# Designing a minibinder against uridine kinase

The target is uridine kinase from Bacillales.

Target sequence: MNRKQRIKEIANHIVKLNLTYPTRVGVSGITASGKTTFANELAEEIKKRGLPVTRASIDDFHNPRVIRYAKGKESERGYYEDAHDYTAFKERLLMPLGPNGNLQYETISHNLITDMPVHNEPLLATQNMILIVDGTFLLKKDVAYLFDYKIFVDTNFEIARKRGAKRETEAFGSYEEAEKMFLNRYHAACKMYIDEHNPKECANVIFKNSDLGNPEVIFHERA

Starting binder sequence: MIEDLSPEERFRLFAALAARHNRAARSPDGSDSVRAAARRMMRRLAAIDPEVRRLVRDMPGFE

A model of the two together, with the target as the first chain:
């Protein structure tokens, strides 16, 4: 089954929800799993069907540096617990688009580069809008319940590490330095996430992405 | 050429590239090639500027 057809299957499940408020789709996966690429492919498929789509990422909801580094710059626990402002993420993006929301939402709360808060004018959603959000730790139990449809992009840790380290080789000075960052911080945090929240268990669909050309899809009964 | 930029010029270029990348990554209409090109230049800036490298380290979701 080709990749495009698997994405169409998932899009069919989302559109069939036919909610009377925006549909909030969460796309989780370990670092370098391909979750952002998948989220974009899914958004394009749904947009081709004539539905309004908004893309967002938890990476626009970072905490300030002083909070992110409170447990140390290299701390995997610090990255896992303190990288993102989940209060702003829930209150400014997810809850306004929920069944009791006012349709006025924001897609960013913090500029990571300037390390400054962002206070933009809210955007206005329509009731038929599909929100597709990607992020590593999106299916933490305190956040997962706010998504109407939950996707876990499942890539083998070793494959993701090799892809990520190769991609980041130049930025970190060598493949070996990039691989250390993946092993010791990014994927160490992802293992904590998986151990503590078991995100595959709460997902409506698992998108197996270790073979990019031949992905597999597992739908859970909650669809 | 990017080696000839001042640190302030590198920071401004990185910020512009990050904005372009985010728009392309989060838009269904966004080009994968535009996103990838922005990401490549951001990584080249990180290779020569330690402050840019620190920002890239905090952005592991850039795919």
């Amino acid at each position: 089954m080709n990749r495009k057809q698997r994405i169409k299957e998932i899009a069919n499940h989302i559109v069939k929800l036919n909610l009377t408020y925006p549909t909030r789709v969460g796309v989780s996966g370990i670092t370098a799993s391909g979750k952002t690429t998948f989220a974009n492919e899914l958004a394009e498929e749904i947009k081709k069907r004539g539905l309004p789509v908004t893309r967002a990422s938890i990476d626009d909801f970072h905490n300030p540096r002083v909070i992110r580094y409170a447990k140390g710059k290299e701390s995997e626990r610090g990255y896992y617990e303190d990288a993102h402002d989940y209060t702003a993420f829930k209150e400014r993006l997810l809850m306004p688009l929920g069944p009791n929301g006012n349709l006025q939402y924001e897609t960013i709360s913090h500029n990571l580069i300037t390390d400054m808060p962002v206070h933009n004018e809210p955007l206005l959603a329509t009731q038929n809008m599909i929100l597709i959000v990607d992020g590593t730790f999106l299916l933490k139990k305190d956040v997962a319940y706010l998504f109407d449809y939950k996707i876990f992009v499942d890539t083998n840790f070793e494959i993701a590490r090799k892809r990520g380290a190769k991609r980041e080789t130049e930025a970190f000075g060598s493949y070996e330095e990039a691989e250390k960052m993946f092993l010791n911080r990014y994927h160490a945090a992802c293992k904590m996430y998986i151990d503590e929240h078991n995100p595959k268990e709460c997902a409506n669909v698992i998108f197996k992405n270790s073979d990019l050309g031949n992905p597999e899809v597992i739908f859970h009964e909650r669809a | 050429m990017i080696e000839d930029l001042s640190p302030e010029e590198r920071f401004r270029l990185f910020a512009a590239l990050a904005a372009r990348h985010n728009r392309a990554a989060r838009s269904p209409d966004g080009s994968d090639s535009v996103r990838a090109a922005a990401r490549r230049m951001m990584r080249r800036l990180a290779a020569i500027d330690p402050e840019v490298r620190r920002l890239v380290r905090d952005m592991p979701g850039f795919e």

All structures and binding effects described here are predicted by computation, not measured in a laboratory.

## 1. F14Y

What happens when F14, in the binder's first helix, becomes tyrosine?

Prediction: The modelled interface deteriorates. F14 rests against target I113, a hydrophobic contact that an added hydroxyl may disturb. The mutant cannot be placed reliably on the target, so its contacts are unknown. F14 stays.

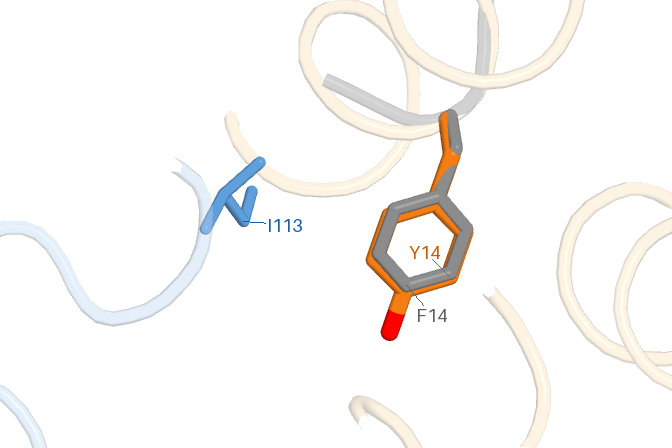
F14Y beside target I113, with the old side chain in gray, the new one in orange and the target in blue. Each close-up shows one of several predicted models, with close polar atoms joined by dashes; only those that persist from model to model count as bonds in the text.

## 2. D58M

How does methionine fare in place of D58, in the binder's third helix?

Prediction: It is strongly disfavored by the calculation. D58 forms a salt bridge with target R68, hydrogen-bonds to Y69 and, through its backbone, to H62, and lies against Y69 and L112. No dependable binding geometry emerges for the mutant. Methionine is uncharged and probably cannot replace the carboxylate's polar interactions, so D58 is kept.

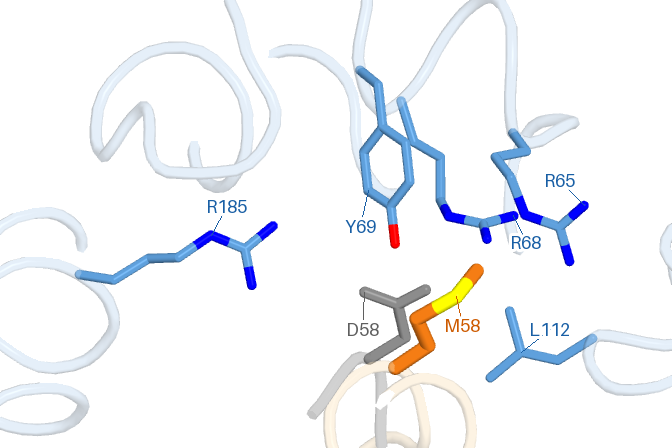
D58M laid onto the earlier design's pose, with target R65, R68, Y69, L112 and R185.

## 3. R57D

What follows from reversing the charge of R57, in the binder's third helix?

Prediction: The mutation is expected to reduce affinity. On the target, R57 pairs with E74, hydrogen-bonds to Y69 and the K73 backbone, and stretches across F172 and M181. The mutant's placement is uncertain, but aspartate is probably too short for these contacts and may repel E74. The starting design remains the best so far.

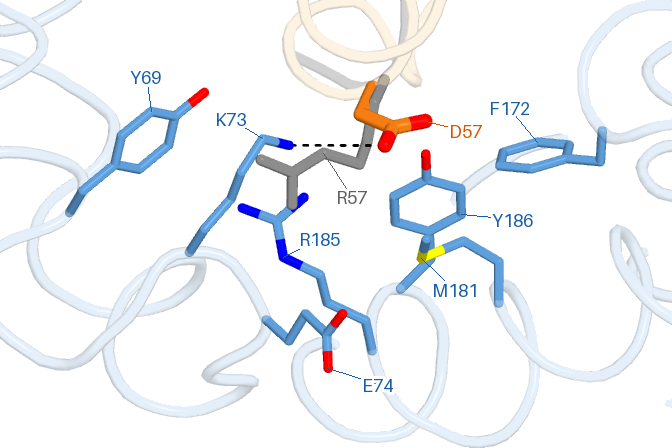
R57D among target Y69, K73, E74, F172, M181, R185 and Y186.

## 4. R53Y

How does the interface respond to tyrosine at R53, in the binder's third helix?

Prediction: The modelled interface is about as good as before. R53 hydrogen-bonds to the backbone of target A171 and leans on F172. With tyrosine, the binder adopts a different pose, and the ring meets target E168 and A171. This arrangement offers no clear advantage, and R53 stays.

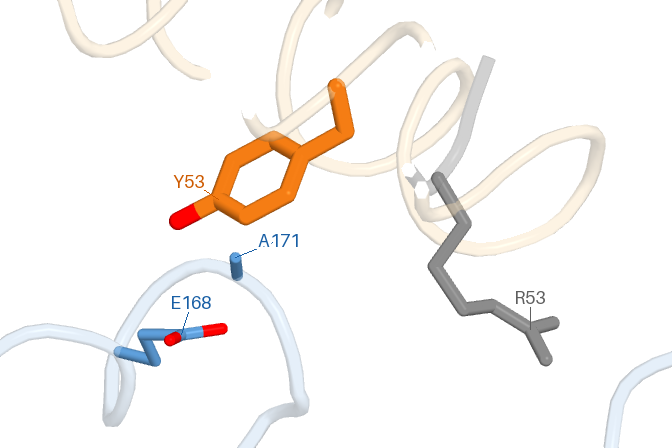
R53Y with the old binder laid onto the new pose, near target E168 and A171.

## 5. R53N

What if the same binder residue becomes asparagine?

Prediction: The calculation disfavors this design. Asparagine can form hydrogen bonds, but it may be too short to reach target A171 and F172 as arginine does. There is no trustworthy model of the mutant complex to confirm this. The mutation is dropped.

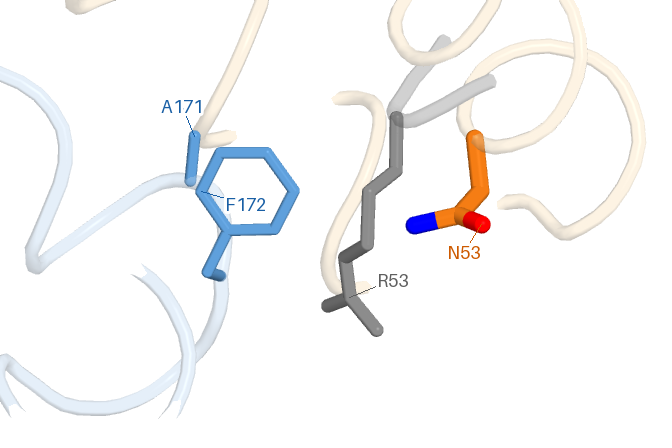
R53N beside target A171 and F172.

## 6. R26E

What does glutamate do in place of R26, in the binder's first helix?

Prediction: The modelled interface deteriorates sharply. R26 makes a salt bridge with target D60 and a hydrogen bond with S57. Glutamate would face D60 with a like charge, a plausible cause, although the mutant's position on the target is unresolved. R26 is retained.

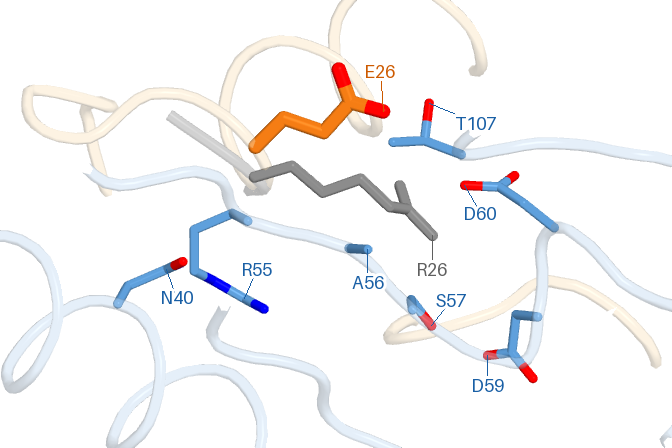
R26E laid onto the earlier design's pose, with target residues including R55, S57, D59 and D60.

## 7. R54E

What does glutamate do in place of R54, in the binder's third helix?

Prediction: The modelled interface improves greatly. R54 sits close to another positive residue, target R65, whereas E54 forms a salt bridge with target K73. Exchanging repulsion for attraction probably explains the gain, which comes even though binder D58 loses its backbone hydrogen bond to target H62. The same substitution thus has opposite effects at positions 26 and 54, in keeping with the opposite charges they face. R54E becomes the best design so far and is carried forward.

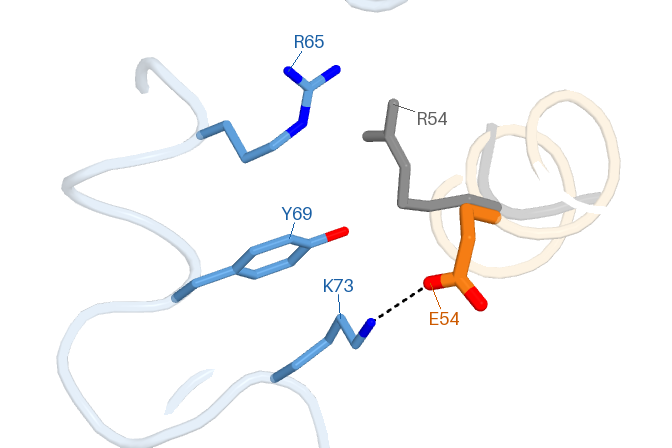
R54E near target R65, Y69 and K73.

## 8. R57W

With E54 in place, how does tryptophan fare at binder R57?

Prediction: It is expected to reduce affinity substantially. The ring covers target Y69, K73, E74, F172 and M181 and preserves the hydrogen bond to the K73 backbone, but the salt bridge to E74 disappears. Elsewhere, binder R39 gains a salt bridge to target E168, while binder E63 loses one to target K35 and binder R53 and P60 lose packing contacts. Broad contact apparently cannot make up for the missing charge and these shifts. R57 stays.

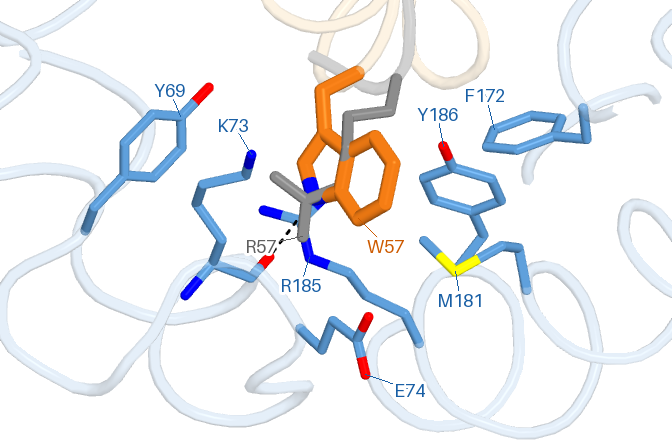
R57W among target Y69, K73, E74, F172, M181, R185 and Y186.

## 9. V56Y

What happens when V56, in the binder's third helix, becomes tyrosine?

Prediction: The mutation is expected to enhance affinity. Valine only grazes target E168, A171, F172 and Y186. Tyrosine settles against the first three and hydrogen-bonds to E168, so it seems to fill unused space while giving its hydroxyl a partner. The salt bridge between binder E63 and target K35 is lost here too, which suggests that it is dispensable. R54E+V56Y is now the best design so far.

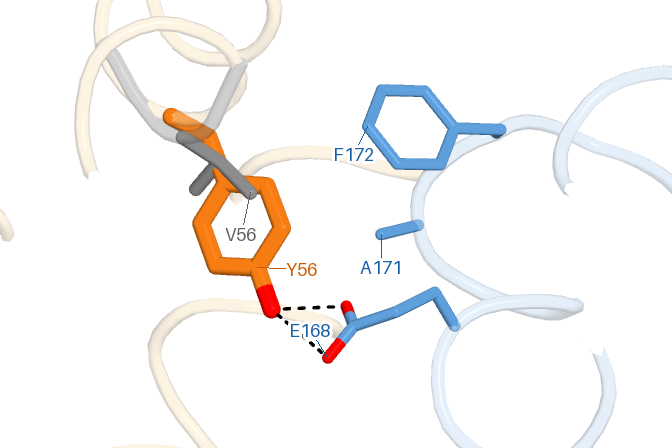
V56Y beside target E168, A171 and F172.

## 10. R43Y

What happens when R43, in the binder's second helix, becomes tyrosine?

Prediction: The calculation strongly disfavors the change. Both side chains contact target R167 and E168 and hydrogen-bond to the R167 backbone. Tyrosine, however, gives up the salt bridge to E168 and trades contact with A171 for E170. Binder R39 also comes near the like charge of target R167, and binder R53 loses its packing against target F172. The lost salt bridge is a likely contributor, and R43 is kept.

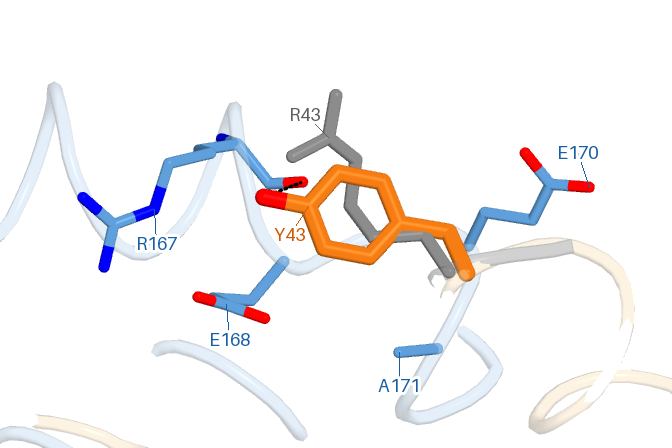
R43Y near target R167, E168, E170 and A171.

## 11. R44K

How does lysine compare with R44, in the binder's second helix?

Prediction: Expected affinity is essentially unchanged. Either residue only brushes target E170, and both are positive, so the swap probably alters little that the target encounters. It is not carried forward.

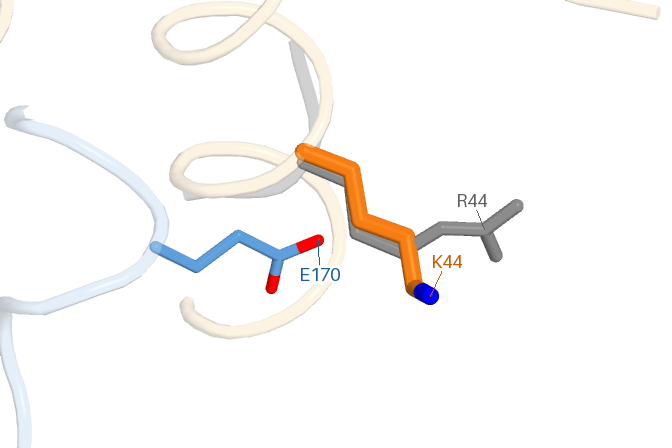
R44K beside target E170.

## 12. P60A

What is the effect of alanine at P60, in the binder's C-terminal loop?

Prediction: The calculation shows no clear preference. Proline rests on target Y79, while alanine contacts Y186 and hydrogen-bonds through its backbone to R167. Binder D58 and G61 gain backbone hydrogen bonds, but binder A18, R53 and D58 each lose a packing contact. The gains and losses may cancel, and P60 stays.

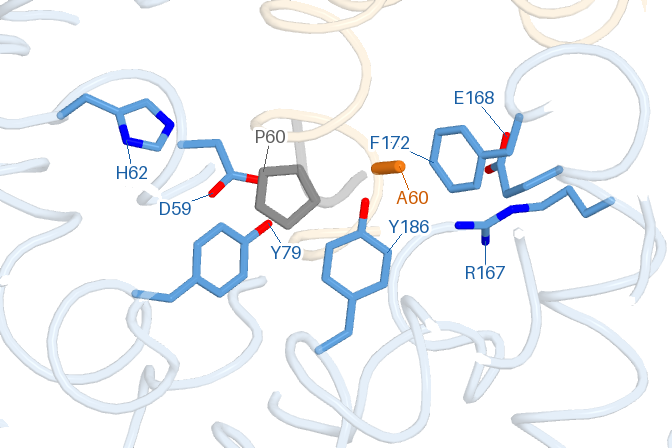
P60A with target residues including Y79, R167 and Y186.

## 13. R53W

How does the binder's third helix fare with tryptophan at R53?

Prediction: The modelled interface deteriorates. Tryptophan keeps arginine's hydrogen bond to the target A171 backbone and its contact with F172, and also reaches M181. Yet binder Y56 and R57 lose their packing against target F172, as does binder A46 against target A171. The bulky ring may make its contacts at its neighbors' expense. The mutation is set aside.

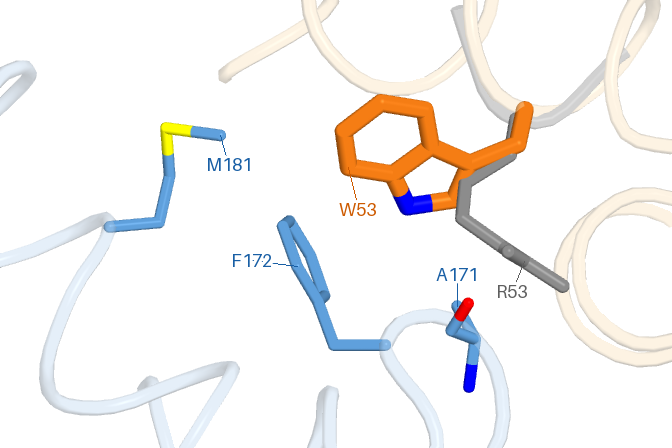
R53W near target A171, F172 and M181.

## 14. R57F

What does phenylalanine do at binder R57?

Prediction: It is disfavored by the calculation. The ring retains only the contact with target F172, losing the salt bridge to E74, the hydrogen bonds, and the packing against M181 and R185. Binder Y56 also slips from target F172. Aspartate, tryptophan and phenylalanine all lack arginine's positive charge and flexible reach, which suggests that this combination matters. R57 stays.

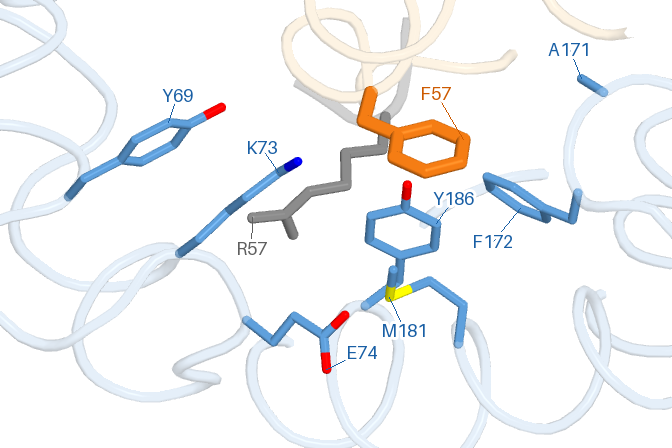
R57F with target residues including K73, E74, F172 and M181.

## 15. A46L

What follows when A46, in the binder's second helix, becomes leucine?

Prediction: The mutation is expected to reduce affinity greatly. A46 sits against target A171, and two alanines allow a close approach between helices. Leucine may not fit there, though the calculation finds no reliable arrangement in which to check for crowding. A46 is retained.

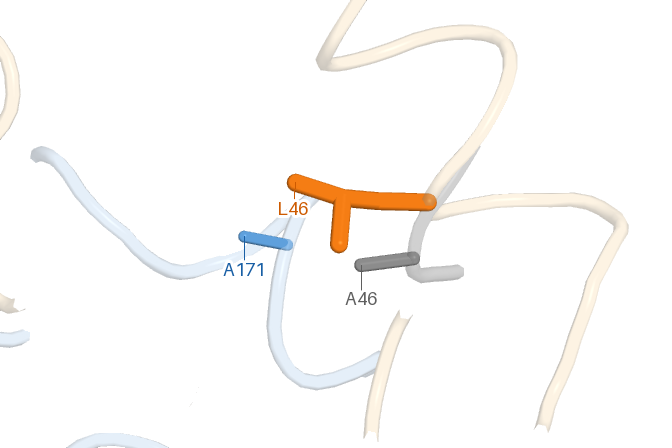
A46L beside target A171.

## 16. G61S

How does serine fare at G61, in the binder's C-terminal loop?

Prediction: The modelled interface holds about level. Glycine makes only glancing contact with target D59, and serine just skims K35, T36 and D59. There appears to be room for a small side chain but little for it to gain. G61 stays.

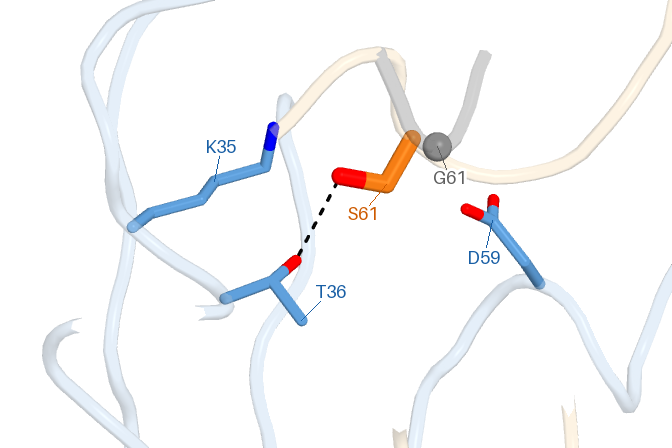
G61S near target K35, T36 and D59.

## 17. A15E

What is the effect of glutamate at A15, in the binder's first helix?

Prediction: It is neither favored nor disfavored by the calculation. Alanine scarcely reaches target I113, while glutamate lies against both I113 and T114. The contacts do not explain why this extra packing brings no benefit. The mutation is not adopted.

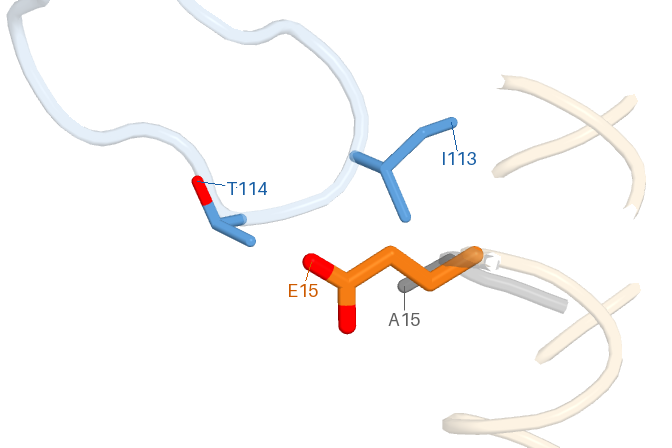
A15E beside target I113 and T114.

## 18. R53Y

How does tyrosine fare at binder R53 now that E54 and Y56 are present?

Prediction: Expected affinity again stays about the same. Tyrosine keeps the contact with target F172 but lacks the hydrogen bond to the A171 backbone. Binder A46 and Y56 lose packing as they do with R53W, but binder R57 keeps its hold on target F172, which may partly explain the milder outcome. R53 stays.

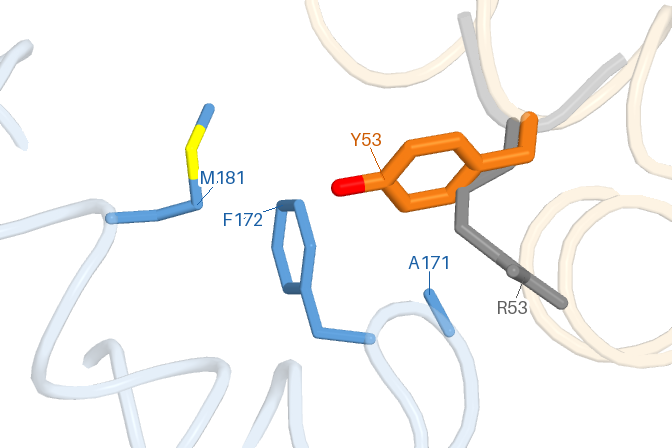
R53Y near target A171, F172 and M181.

## What this target wants from a binder

The best design overall is R54E+V56Y, whose modelled interface is greatly improved over that of the starting binder.

Final binder sequence: MIEDLSPEERFRLFAALAARHNRAARSPDGSDSVRAAARRMMRRLAAIDPEVRELYRDMPGFE

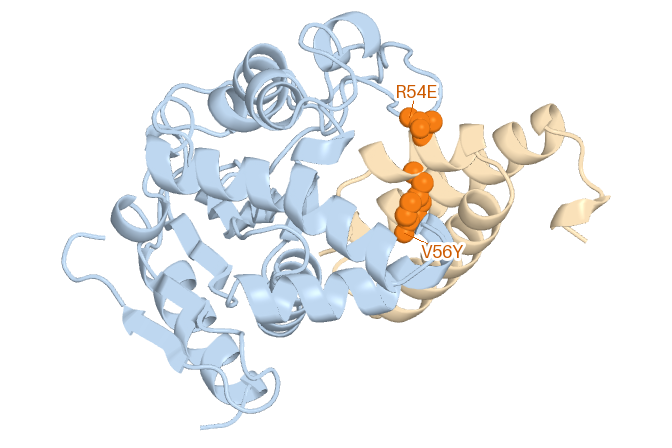
The whole final complex, with the target in pale blue, the binder in pale orange and the side chains changed by R54E+V56Y as orange spheres.

The predictions favor charges matched to each local patch of the target. Binder R26, R43 and R57 pair with target D60, E168 and E74, respectively, while binder E54 pairs with target K73 and binder D58 with target R68 and R185. Every tested replacement at binder positions 26, 43, 57 and 58 is disfavored, even when an aromatic ring preserves much of the packing.

Around target A171 and F172, the preferred size depends on the binder position. The calculation favors tyrosine over valine at 56, where it can both pack and hydrogen-bond, and alanine over leucine at 46. Position 53 accepts arginine or tyrosine, whereas the shorter asparagine and bulkier tryptophan fare worse. Against target I113, phenylalanine is preferred to tyrosine at binder position 14.

The mutations tried at binder positions 15, 44, 60 and 61 make little predicted difference. The changes to avoid, according to the predictions, are those that remove the central salt bridges, enlarge A46, or add bulk that displaces neighboring contacts.